The binder covers a largely helical face of the ribonuclease VapC from Devosia, where nonpolar side chains lie among charged ones and short loops expose their backbone. Every structure and every effect on binding described here is a computational judgment, not a measurement.

The target sequence is MIALDTNVLARLLVGDDEKQARAAQHLIAQHDSTDPIFVGREVIIELVWLLTARYEYPVDAVRAALDGLFMSANLAIEDEEMIKAAVYLAERTGADIADAIISAIAAQEGCAKIMTFDKDAAKRISGMELLA

The starting binder, an antibody Fv, is VH: DVQLQESGPSLVKPSQTLSLTCSVTGDSISVFHLSWIRKFPGNRLEYMGYVSSKGQTKYNPSLKSRISITRDTSKNQYYLDLNSVTTEDTATYYCANLFTGYWGQGTLVTVSA VL: DIVLTQSPATLSVTPGNSVSLSCRASQSVGSLLHWYQQKSHESPRLLIKFVKFLLSGIPSRFSGSGSGTDFTLSINSVETEDFGMYFCQQQKKGLTTFGGGTKLEIK

In silico complex, binder last:
């Protein structure tokens, strides 16, 4: 089993470098559900940040990109069902996607709350509390 | 060098089933899902549906009683079956990966008695 | 069903001039709007995804704008290779639809 770095996924999804996008497709296509490529949950969080901050994708475009990844049997995404649920919750609440995933991870570990300086996160995510 | 290639009959009689194959040569397109789209005379495009590499399907509601989209990942092939065709189904049929923007060359299928 | 209405149906332009092509959605599609070019006897080519993000190899004279229901594809200083059909596509809720197209032709 091999793993993907964030920039490989970004090239595939954004398509801003045709050669690297084709290389990413070729690599992923050499695998299937019996030998999938691993994608860590940390890579998903970094990808969300990269698409948002570097590529300036609006939030609905980021969600659409993630939904596309979830359709692939060639990728084994760590905690995929938990991540899907977090992305859905972020859509319903208007919360930041990365914050929703972080909150879901903390809840999975049994944390009672997450302390943050981010007022918007504390307002939109019930598990986050503002540290004033 | 990604090549998507549609293949199948160019002429089908009314009431029969239209069956097409999408084959990949060179590189693979099975990362997300494969879609079927058709272009009618007069240049109108119609999205028909997709199958994901997990086997999930979604079909255009106007076709849902007649359409089946399937795959064989071991052959790197995708299939379209459209039942009970009429002359209104005459179109150029494309397979495509809509996330990457790669489309096949298209195949014209004429439905005629 | 989200209907995409493109206007005008045909646009005649002299090379060197700039044009704008309109796509209007029957309900909001947010930013999930893409643009394709299709030349005669060719497959559609994806130009722009998510309203304004150009694919690799697409000339910078192409740009996109809009949000929600009203979208525009702009071509600054049209070149002879730009003539053909242009389609918008929406991706909201996973089932996509296409606009009726705009034919860009030489004046």
């Amino acid at each position: 089993m091999i793993a993907l770095d964030t920039n490989v996924l970004a090239r595939l999804l954004v398509g801003d470098d045709e050669k690297q996008a084709r290389a990413a497709q070729h690599l992923i296509a050499q695998h299937d559900s019996t030998d999938p490529i691993f994608v860590g949950r940390e890579v998903i969080i970094e990808l969300v940040w990269l698409l948002t901050a570097r590529y300036e994708y609006p939030v609905d475009a980021v969600r659409a990109a993630l939904d596309g990844l979830f359709m692939s049997a060639n990728l084994a995404i760590e905690d995929e069902e938990m991540i899907k649920a977090a992305v859905y919750l972020a859509e319903r609440t208007g919360a930041d996607i990365a914050d929703a995933i972080i909150s879901a991870i903390a809840a999975q570990e049994g944390c009672a709350k997450i302390m943050t300086f981010d007022k918007d996160a504390a307002k939109r995510i019930s598990g986050m509390e503002l540290l004033a | 060098d990604v090549q998507l290639q549609e293949s199948g009959p160019s002429l089908v009689k009314p009431s029969q089933t239209l069956s097409l194959t999408c084959s990949v040569t060179g590189d693979s397109i099975s990362v997300f899902h494969l879609s079927w789209i058709r272009k009618f005379p007069g240049n109108r495009l119609e999205y028909m549906g997709y199958v994901s590499s997990k086997g999930q399907t979604k079909y255009n509601p106007s076709l849902k009683s007649r359409i089946s989209i399937t795959r064989d990942t071991s052959k790197n092939q995708y299939y379209l079956d459209l039942n009970s065709v009429t002359t209104e189904d005459t179109a150029t049929y494309y397979c495509a990966n809509l996330f990457t923007g790669y489309w096949g060359q298209g195949t014209l299928v004429t439905v005629s008695a | 069903d989200i209907v995409l209405t493109q206007s005008p149906a045909t646009l005649s332009v002299t090379p060197g001039n700039s044009v704008s092509l309109s796509c209007r959605a029957s309900q909001s599609v947010g930013s999930l709007l893409h643009w394709y070019q299709q030349k005669s006897h060719e497959s559609p080519r994806l130009l722009i995804k998510f309203v304004k993000f150009l694919l690799s190899g697409i000339p910078s004279r192409f740009s996109g704008s809009g949000s929600g229901t009203d979208f525009t594809l702009s071509i600054n200083s049209v070149e002879t290779e730009d003539f053909g059909m242009y389609f918008c596509q929406q991706q909201k809720k996973g089932l996509t639809t296409f606009g009726g197209g705009t034919k860009l032709e030489i004046k």

Numbering is sequential along each chain. Binder residues are marked VH or VL, and unmarked residues belong to the target. Each design is made from and compared with the reference, the best design so far.

The first design changes VH Ser30 to Thr, in CDR-H1, and VH Ser53 to Gly, in CDR-H2. The former serine grazes Ala29 and Asn74; the latter hydrogen-bonds to the backbone of Met71 and Ala73. These replacements are predicted to spare affinity, and the reference stands. The threonine makes no lasting contact, while the glycine bonds backbone to backbone with Met71, which may offset the lost hydroxyl.

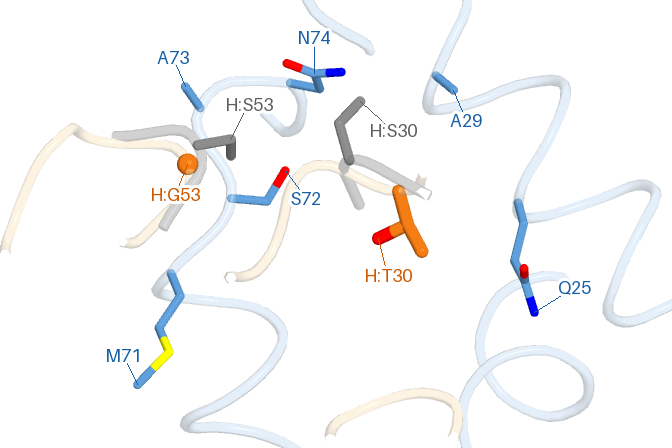
VH Ser53 to Gly and VH Ser30 to Thr near Ala29, Met71, Ala73 and Asn74, with old side chains gray, new ones orange and target residues blue. Here and below, any dashes link polar atoms that lie close in one sampled model; some don't hold up in repeat predictions, and the text doesn't count them.

Next come VH Ile29 to Ser, VH Val31 to Pro and, in CDR-L2, VL Phe53 to Leu. The isoleucine brushes Gln25, the valine meets Ile28 and bonds through its backbone to Ser72, and the phenylalanine lies against Glu56, Tyr57 and Pro58. Predicted association is strongly disfavored. No reliable binding geometry emerges; proline may distort CDR-H1 while leucine covers less surface than the ring.

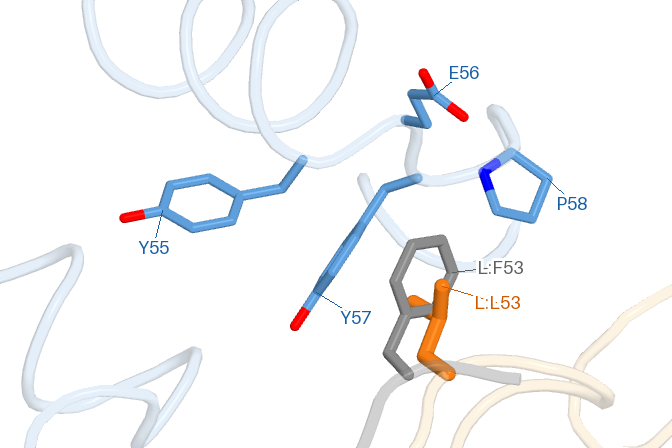
VL Phe53 to Leu beside Glu56, Tyr57 and Pro58.

VL Phe53 to Leu is then combined with VH Tyr50 to Gln and VL Ser31 to Asp. The tyrosine rests on Met71, and the serine, in CDR-L1, touches Pro58 and hydrogen-bonds to Asp60. Modelled recognition is far poorer. The binder's placement is uncertain, but a carboxylate beside Asp60 would plausibly be repelled.

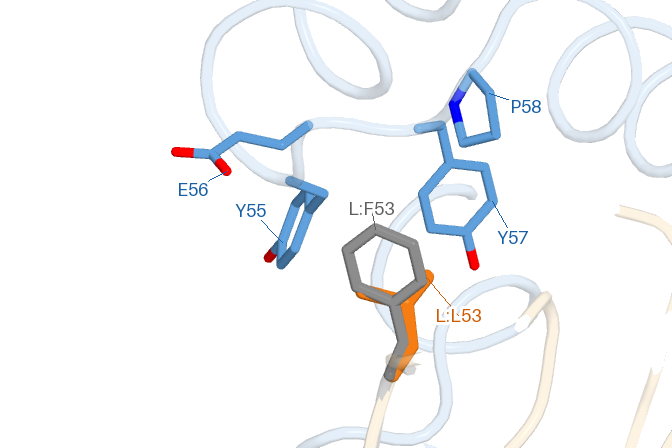
VL Phe53 to Leu with Tyr55, Glu56, Tyr57 and Pro58.

Another design carries VH His33 to Ala, VH Ser53 to Gly and VL Leu54 to Lys. The histidine presses on Met71, the serine bonds to the backbone there, and the leucine has no stable contact. The set is predicted to boost affinity, and all three replacements enter the reference. The alanine only skims Met71, the glycine bonds to its backbone, and the lysine stays clear of the target. Smaller residues may seat Met71 more comfortably, though no replacement is tested alone.

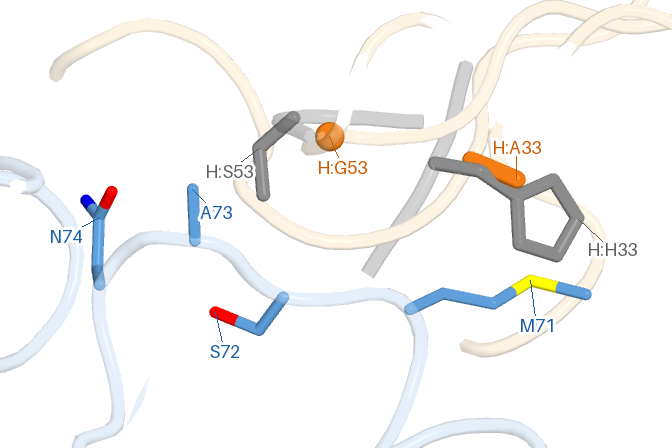
VH Ser53 to Gly and VH His33 to Ala around Met71, Ser72 and Ala73.

VL Leu32 to Phe alters a residue lying against Asp60, and VL Phe53 to Met removes the ring from Glu56, Tyr57 and Pro58. Computed association falls far below the reference. The model cannot settle on an arrangement; crowding near Asp60 and a flexible chain in place of a flat ring are both possible causes.

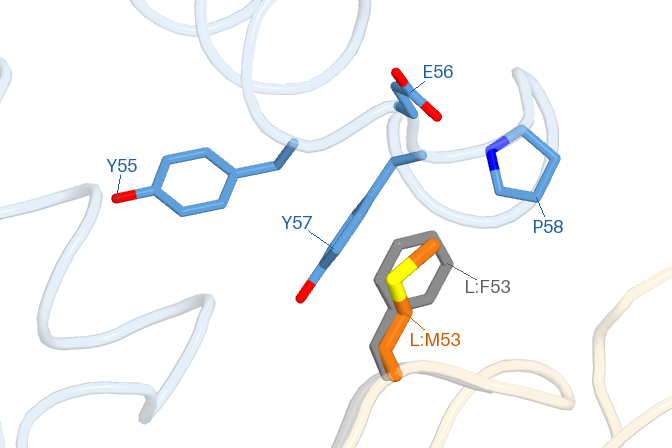
VL Phe53 to Met near Glu56, Tyr57 and Pro58.

VL Phe53 to Tyr adds a hydroxyl to that ring, alongside VL Leu55 to Phe at a position just reaching Gly15. Predicted recognition is poorer. The tyrosine keeps Tyr57 and bonds to the backbone of Tyr55 and Glu56, but loses its packing on Glu56 and Pro58. The new phenylalanine only grazes Val14 and Gly15. The added hydrogen bonds apparently do not repay the lost packing.

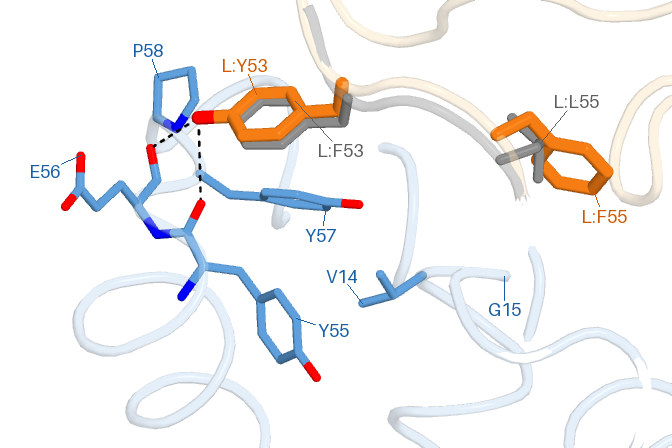
VL Phe53 to Tyr and VL Leu55 to Phe with Val14, Gly15 and Tyr55 through Pro58.

The following design makes VH Val31 to Asp, VH Phe32 to Pro and, in CDR-H3, VH Phe99 to Ser. The original residues together cover Leu12, Leu13, Ile28, Gly68, Leu69 and Ser72. These replacements are predicted to compromise affinity severely. No dependable complex results, probably because a greasy patch loses two rings and is offered a charge.

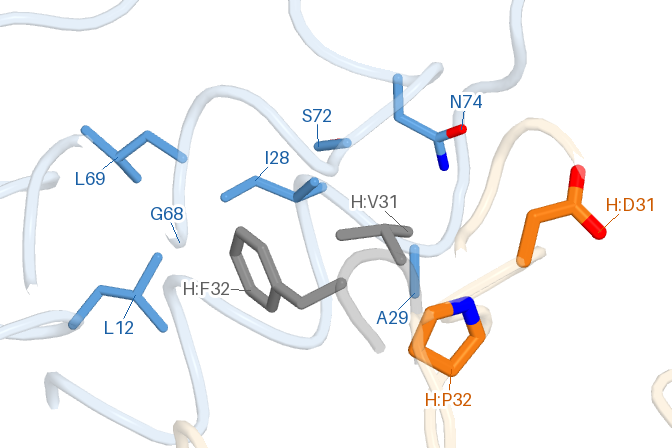
VH Val31 to Asp and VH Phe32 to Pro, laid onto the earlier design's pose, near Leu12, Ile28, Gly68 and Leu69.

VH Tyr50 to Phe, at the Met71 contact, accompanies VH Lys54 to Ile and VL Lys49 to Trp. The VH lysine runs along Met71 to Ala73, bonds to the backbone of Phe70 and Met71, and forms a salt bridge with Glu80, though Lys84 is close. The VL lysine, a framework residue, bonds to the Leu13 backbone. Predicted association is heavily disfavored. The pose is unresolved, but losing both amino groups plausibly removes polar anchors.

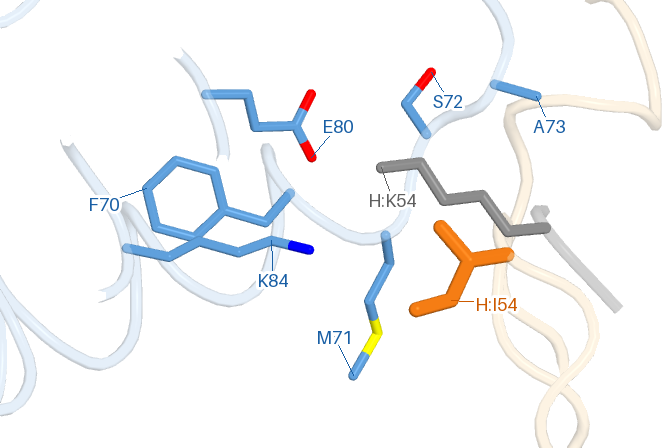
VH Lys54 to Ile, laid onto the earlier design's pose, with Phe70 through Ala73, Glu80 and Lys84.

A further design has VH Tyr102 to Phe, VL Phe50 to Pro and VL Phe53 to Ile. The tyrosine contacts Arg22 and Gln25, VL Phe50 spans Tyr57, Ala61 and Ala64, and VL Phe53 covers Glu56 through Pro58. Modelled recognition is much poorer. VH Phe102 keeps both partners, but the proline misses Ala64, the isoleucine holds only Tyr57, and VL Lys49 loses its bond to Leu13. Reduced coverage by CDR-L2 is the likelier cause.

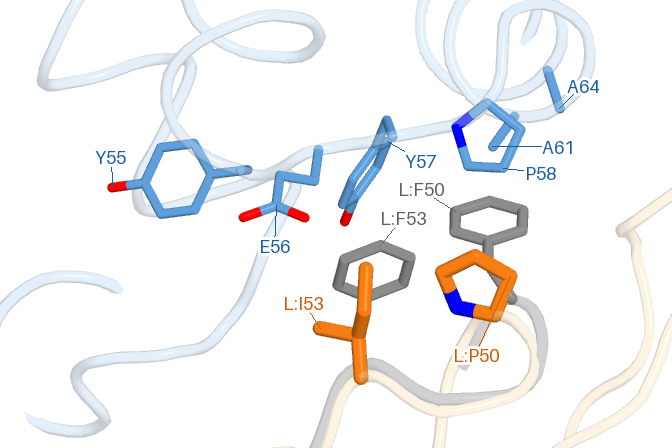
VL Phe50 to Pro and VL Phe53 to Ile with Tyr57, Pro58, Ala61 and Ala64.

VH Ser52 to Thr, VH Tyr102 to Lys and VL Phe53 to Lys change residues touching Met71, the Arg22 helix and the Tyr57 loop, respectively. The combination is predicted to compromise affinity. The threonine keeps Met71, although VH Tyr50 loses it. VH Lys102 makes no steady contact, and VL Lys53 retains Tyr57 and bonds to the Tyr55 backbone but gives up Glu56 and Pro58. Flexible, charged chains seem poor substitutes for these rings.

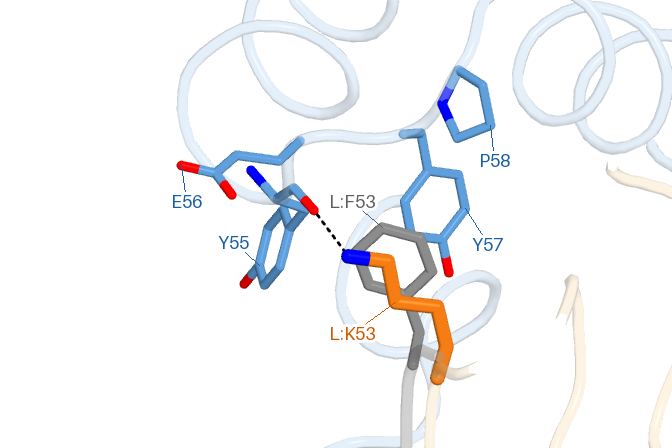
VL Phe53 to Lys beside Tyr55, Glu56, Tyr57 and Pro58.

In CDR-H1, VH Val31 to Leu lengthens the side chain on Ile28, while VH Leu34 to Tyr changes one with no regular target contact. Predicted association is favored over the reference, and both replacements are carried forward. VH Leu31 reaches Leu12 as well as Ile28, and VH Ser28 and VH Ser30 gain contacts with Asn74. The leucine probably fills the nonpolar patch better, though the tyrosine, still away from the target, may help shape the loop.

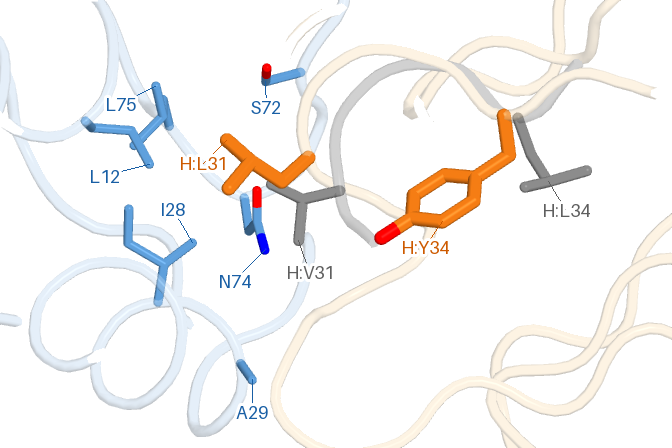
VH Val31 to Leu and VH Leu34 to Tyr with Leu12, Ile28 and Asn74.

VH Ser30 to Thr and VL Phe53 to Tyr return, with VH Phe99 to Gln. The serine now contacts Ala73 and Asn74, VH Phe99 lies on Gly68 and Met71, and VL Phe53 covers its usual loop. Computed recognition is poorer. The threonine hydrogen-bonds to Asn74, but the glutamine barely reaches the target and the tyrosine again exchanges packing for backbone bonds. Diminished nonpolar contact is the likely cost.

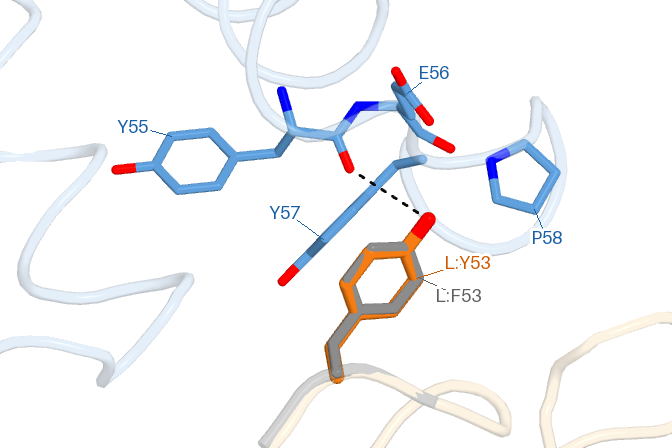
VL Phe53 to Tyr against Tyr55, Glu56, Tyr57 and Pro58.

VH Tyr50 to Glu, VL Ser31 to Lys and VL Lys49 to Arg alter the partners of Met71, of Pro58 and Asp60, and of the Leu13 backbone. They are predicted to compromise affinity greatly. The arginine preserves its bond, but the glutamate leaves Met71, and the lysine loses serine's side-chain bond to Asp60 without forming a salt bridge. Either loss could contribute.

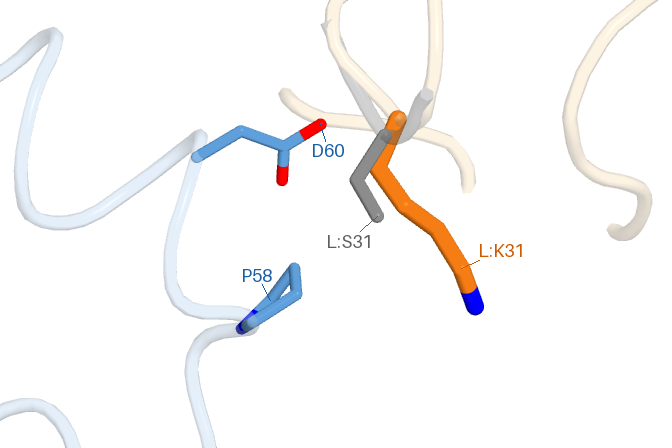
VL Ser31 to Lys near Pro58 and Asp60.

VL Ser31 to Lys is also tried with VL Phe50 to Leu and VL Phe53 to Leu, altering residues that together cover Glu56 to Pro58, Asp60, Ala61 and Ala64. Modelled association is strongly disfavored. The lysine keeps only Pro58, and the leucines hold Tyr57 and Ala61 but miss the rest. Hydrophobicity without the breadth of a ring appears insufficient.

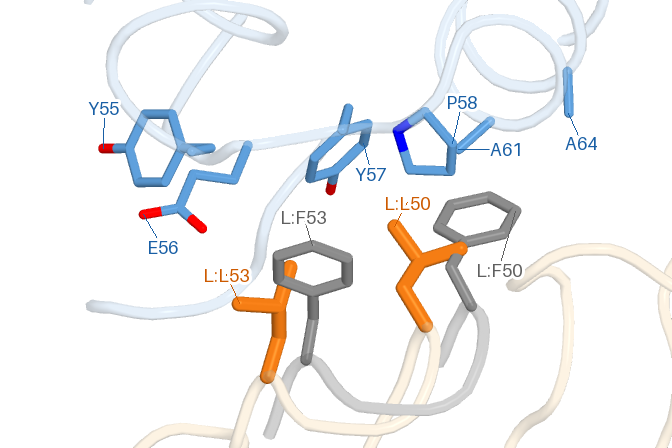
VL Phe50 to Leu and VL Phe53 to Leu with Tyr57, Pro58, Ala61 and Ala64.

VH Leu31 to Ile reshapes the side chain on Leu12 and Ile28, and VL Leu55 to Glu puts a charge at the marginal Gly15 contact. Predicted recognition is poorer. The isoleucine keeps Ile28 and meets Ala29 and Asn74 but misses Leu12, while VL Ser56 loses Asp16 and Asp17. Branching near the backbone may limit the isoleucine's reach, and the glutamate may sit badly near the acidic loop.

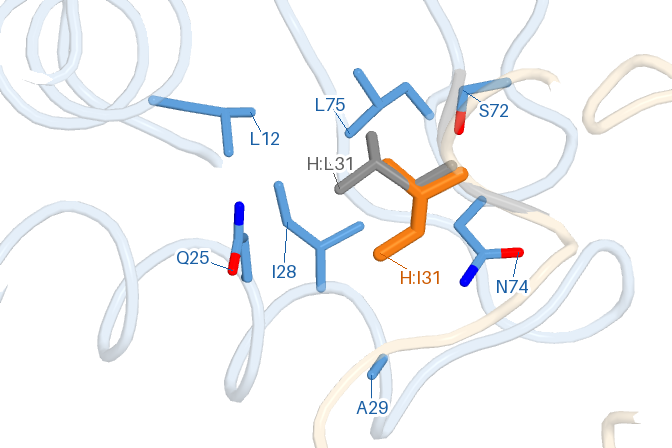
VH Leu31 to Ile among Leu12, Ile28, Ala29 and Asn74.

VH Ser30 to Ile, at the contact with Ala73 and Asn74, is joined by two reversions, VH Leu31 to Val over Leu12 and Ile28, and VH Gly53 to Ser at Met71. The three are predicted to compromise affinity. The serine regains its earlier bonds, but the isoleucine loses the Ala73 backbone bond and the valine falls short of Leu12, suggesting a looser fit of CDR-H1.

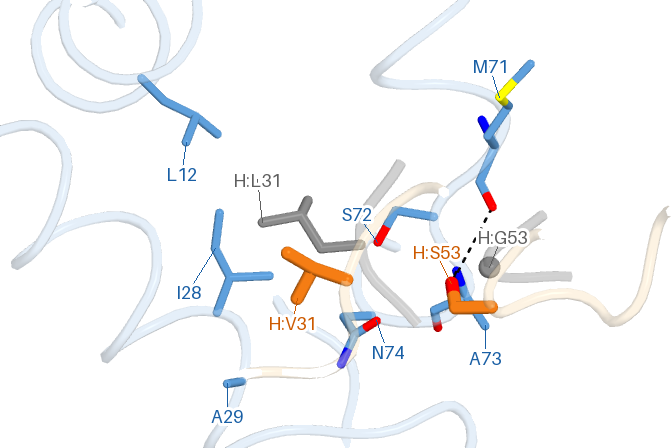
VH Leu31 to Val and VH Gly53 to Ser with Leu12, Ile28, Met71 and Ala73.

VH Leu31 to Tyr, VH Tyr50 to Phe and VL Phe50 to Asp change the partners of Leu12 and Ile28, of Met71, and of Tyr57, Ala61 and Ala64. Computed association is far weaker than for the reference. No trustworthy pose is found; the tyrosine may be too bulky, and aspartate would bring a charge to a nonpolar surface near Asp60.

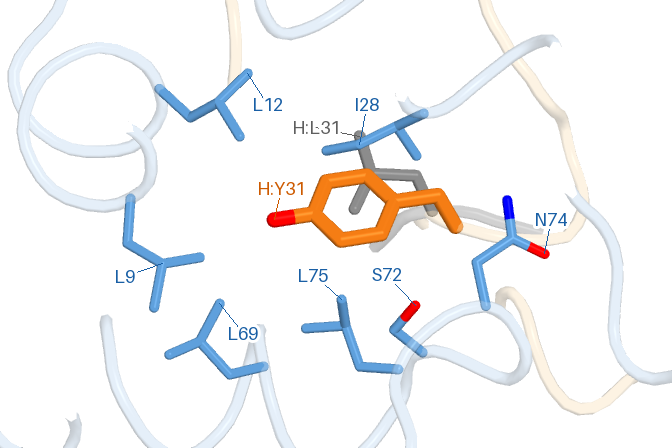
VH Leu31 to Tyr among Leu9, Leu12, Ile28 and Leu69.

The best design overall carries VH Val31 to Leu, VH His33 to Ala, VH Leu34 to Tyr, VH Ser53 to Gly and VL Leu54 to Lys. It is predicted to bind far better than the start, with a confidently modelled interface.

Its sequence is VH: DVQLQESGPSLVKPSQTLSLTCSVTGDSISLFAYSWIRKFPGNRLEYMGYVSGKGQTKYNPSLKSRISITRDTSKNQYYLDLNSVTTEDTATYYCANLFTGYWGQGTLVTVSA VL: DIVLTQSPATLSVTPGNSVSLSCRASQSVGSLLHWYQQKSHESPRLLIKFVKFKLSGIPSRFSGSGSGTDFTLSINSVETEDFGMYFCQQQKKGLTTFGGGTKLEIK

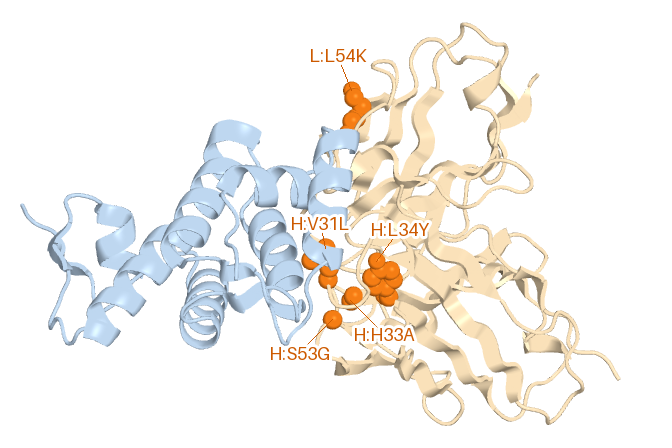
The final complex, with the target pale blue, the binder pale orange and side chains that differ from the start as orange spheres.

For this target, the predictions favor broad nonpolar coverage edged by polar anchors, although each preference is inferred from combined replacements. The patch around Leu12, Ile28, Gly68 and Leu69 suits VH Leu31, VH Phe32 and VH Phe99. Met71 suits VH Tyr50 with small neighbors, VH Ala33 and VH Gly53. The surface around Tyr57 suits phenylalanine at both VL 50 and VL 53. The favored anchors are VH Lys54 at Glu80, VL Ser31 at Asp60, VL Lys49 at the Leu13 backbone and VL Ser56 along Gly15 to Glu18. The predictions argue against proline in the contact loops, charges on the nonpolar patches, aliphatic substitutes for the CDR-L2 rings, and hydrogen bonds gained at the expense of packing.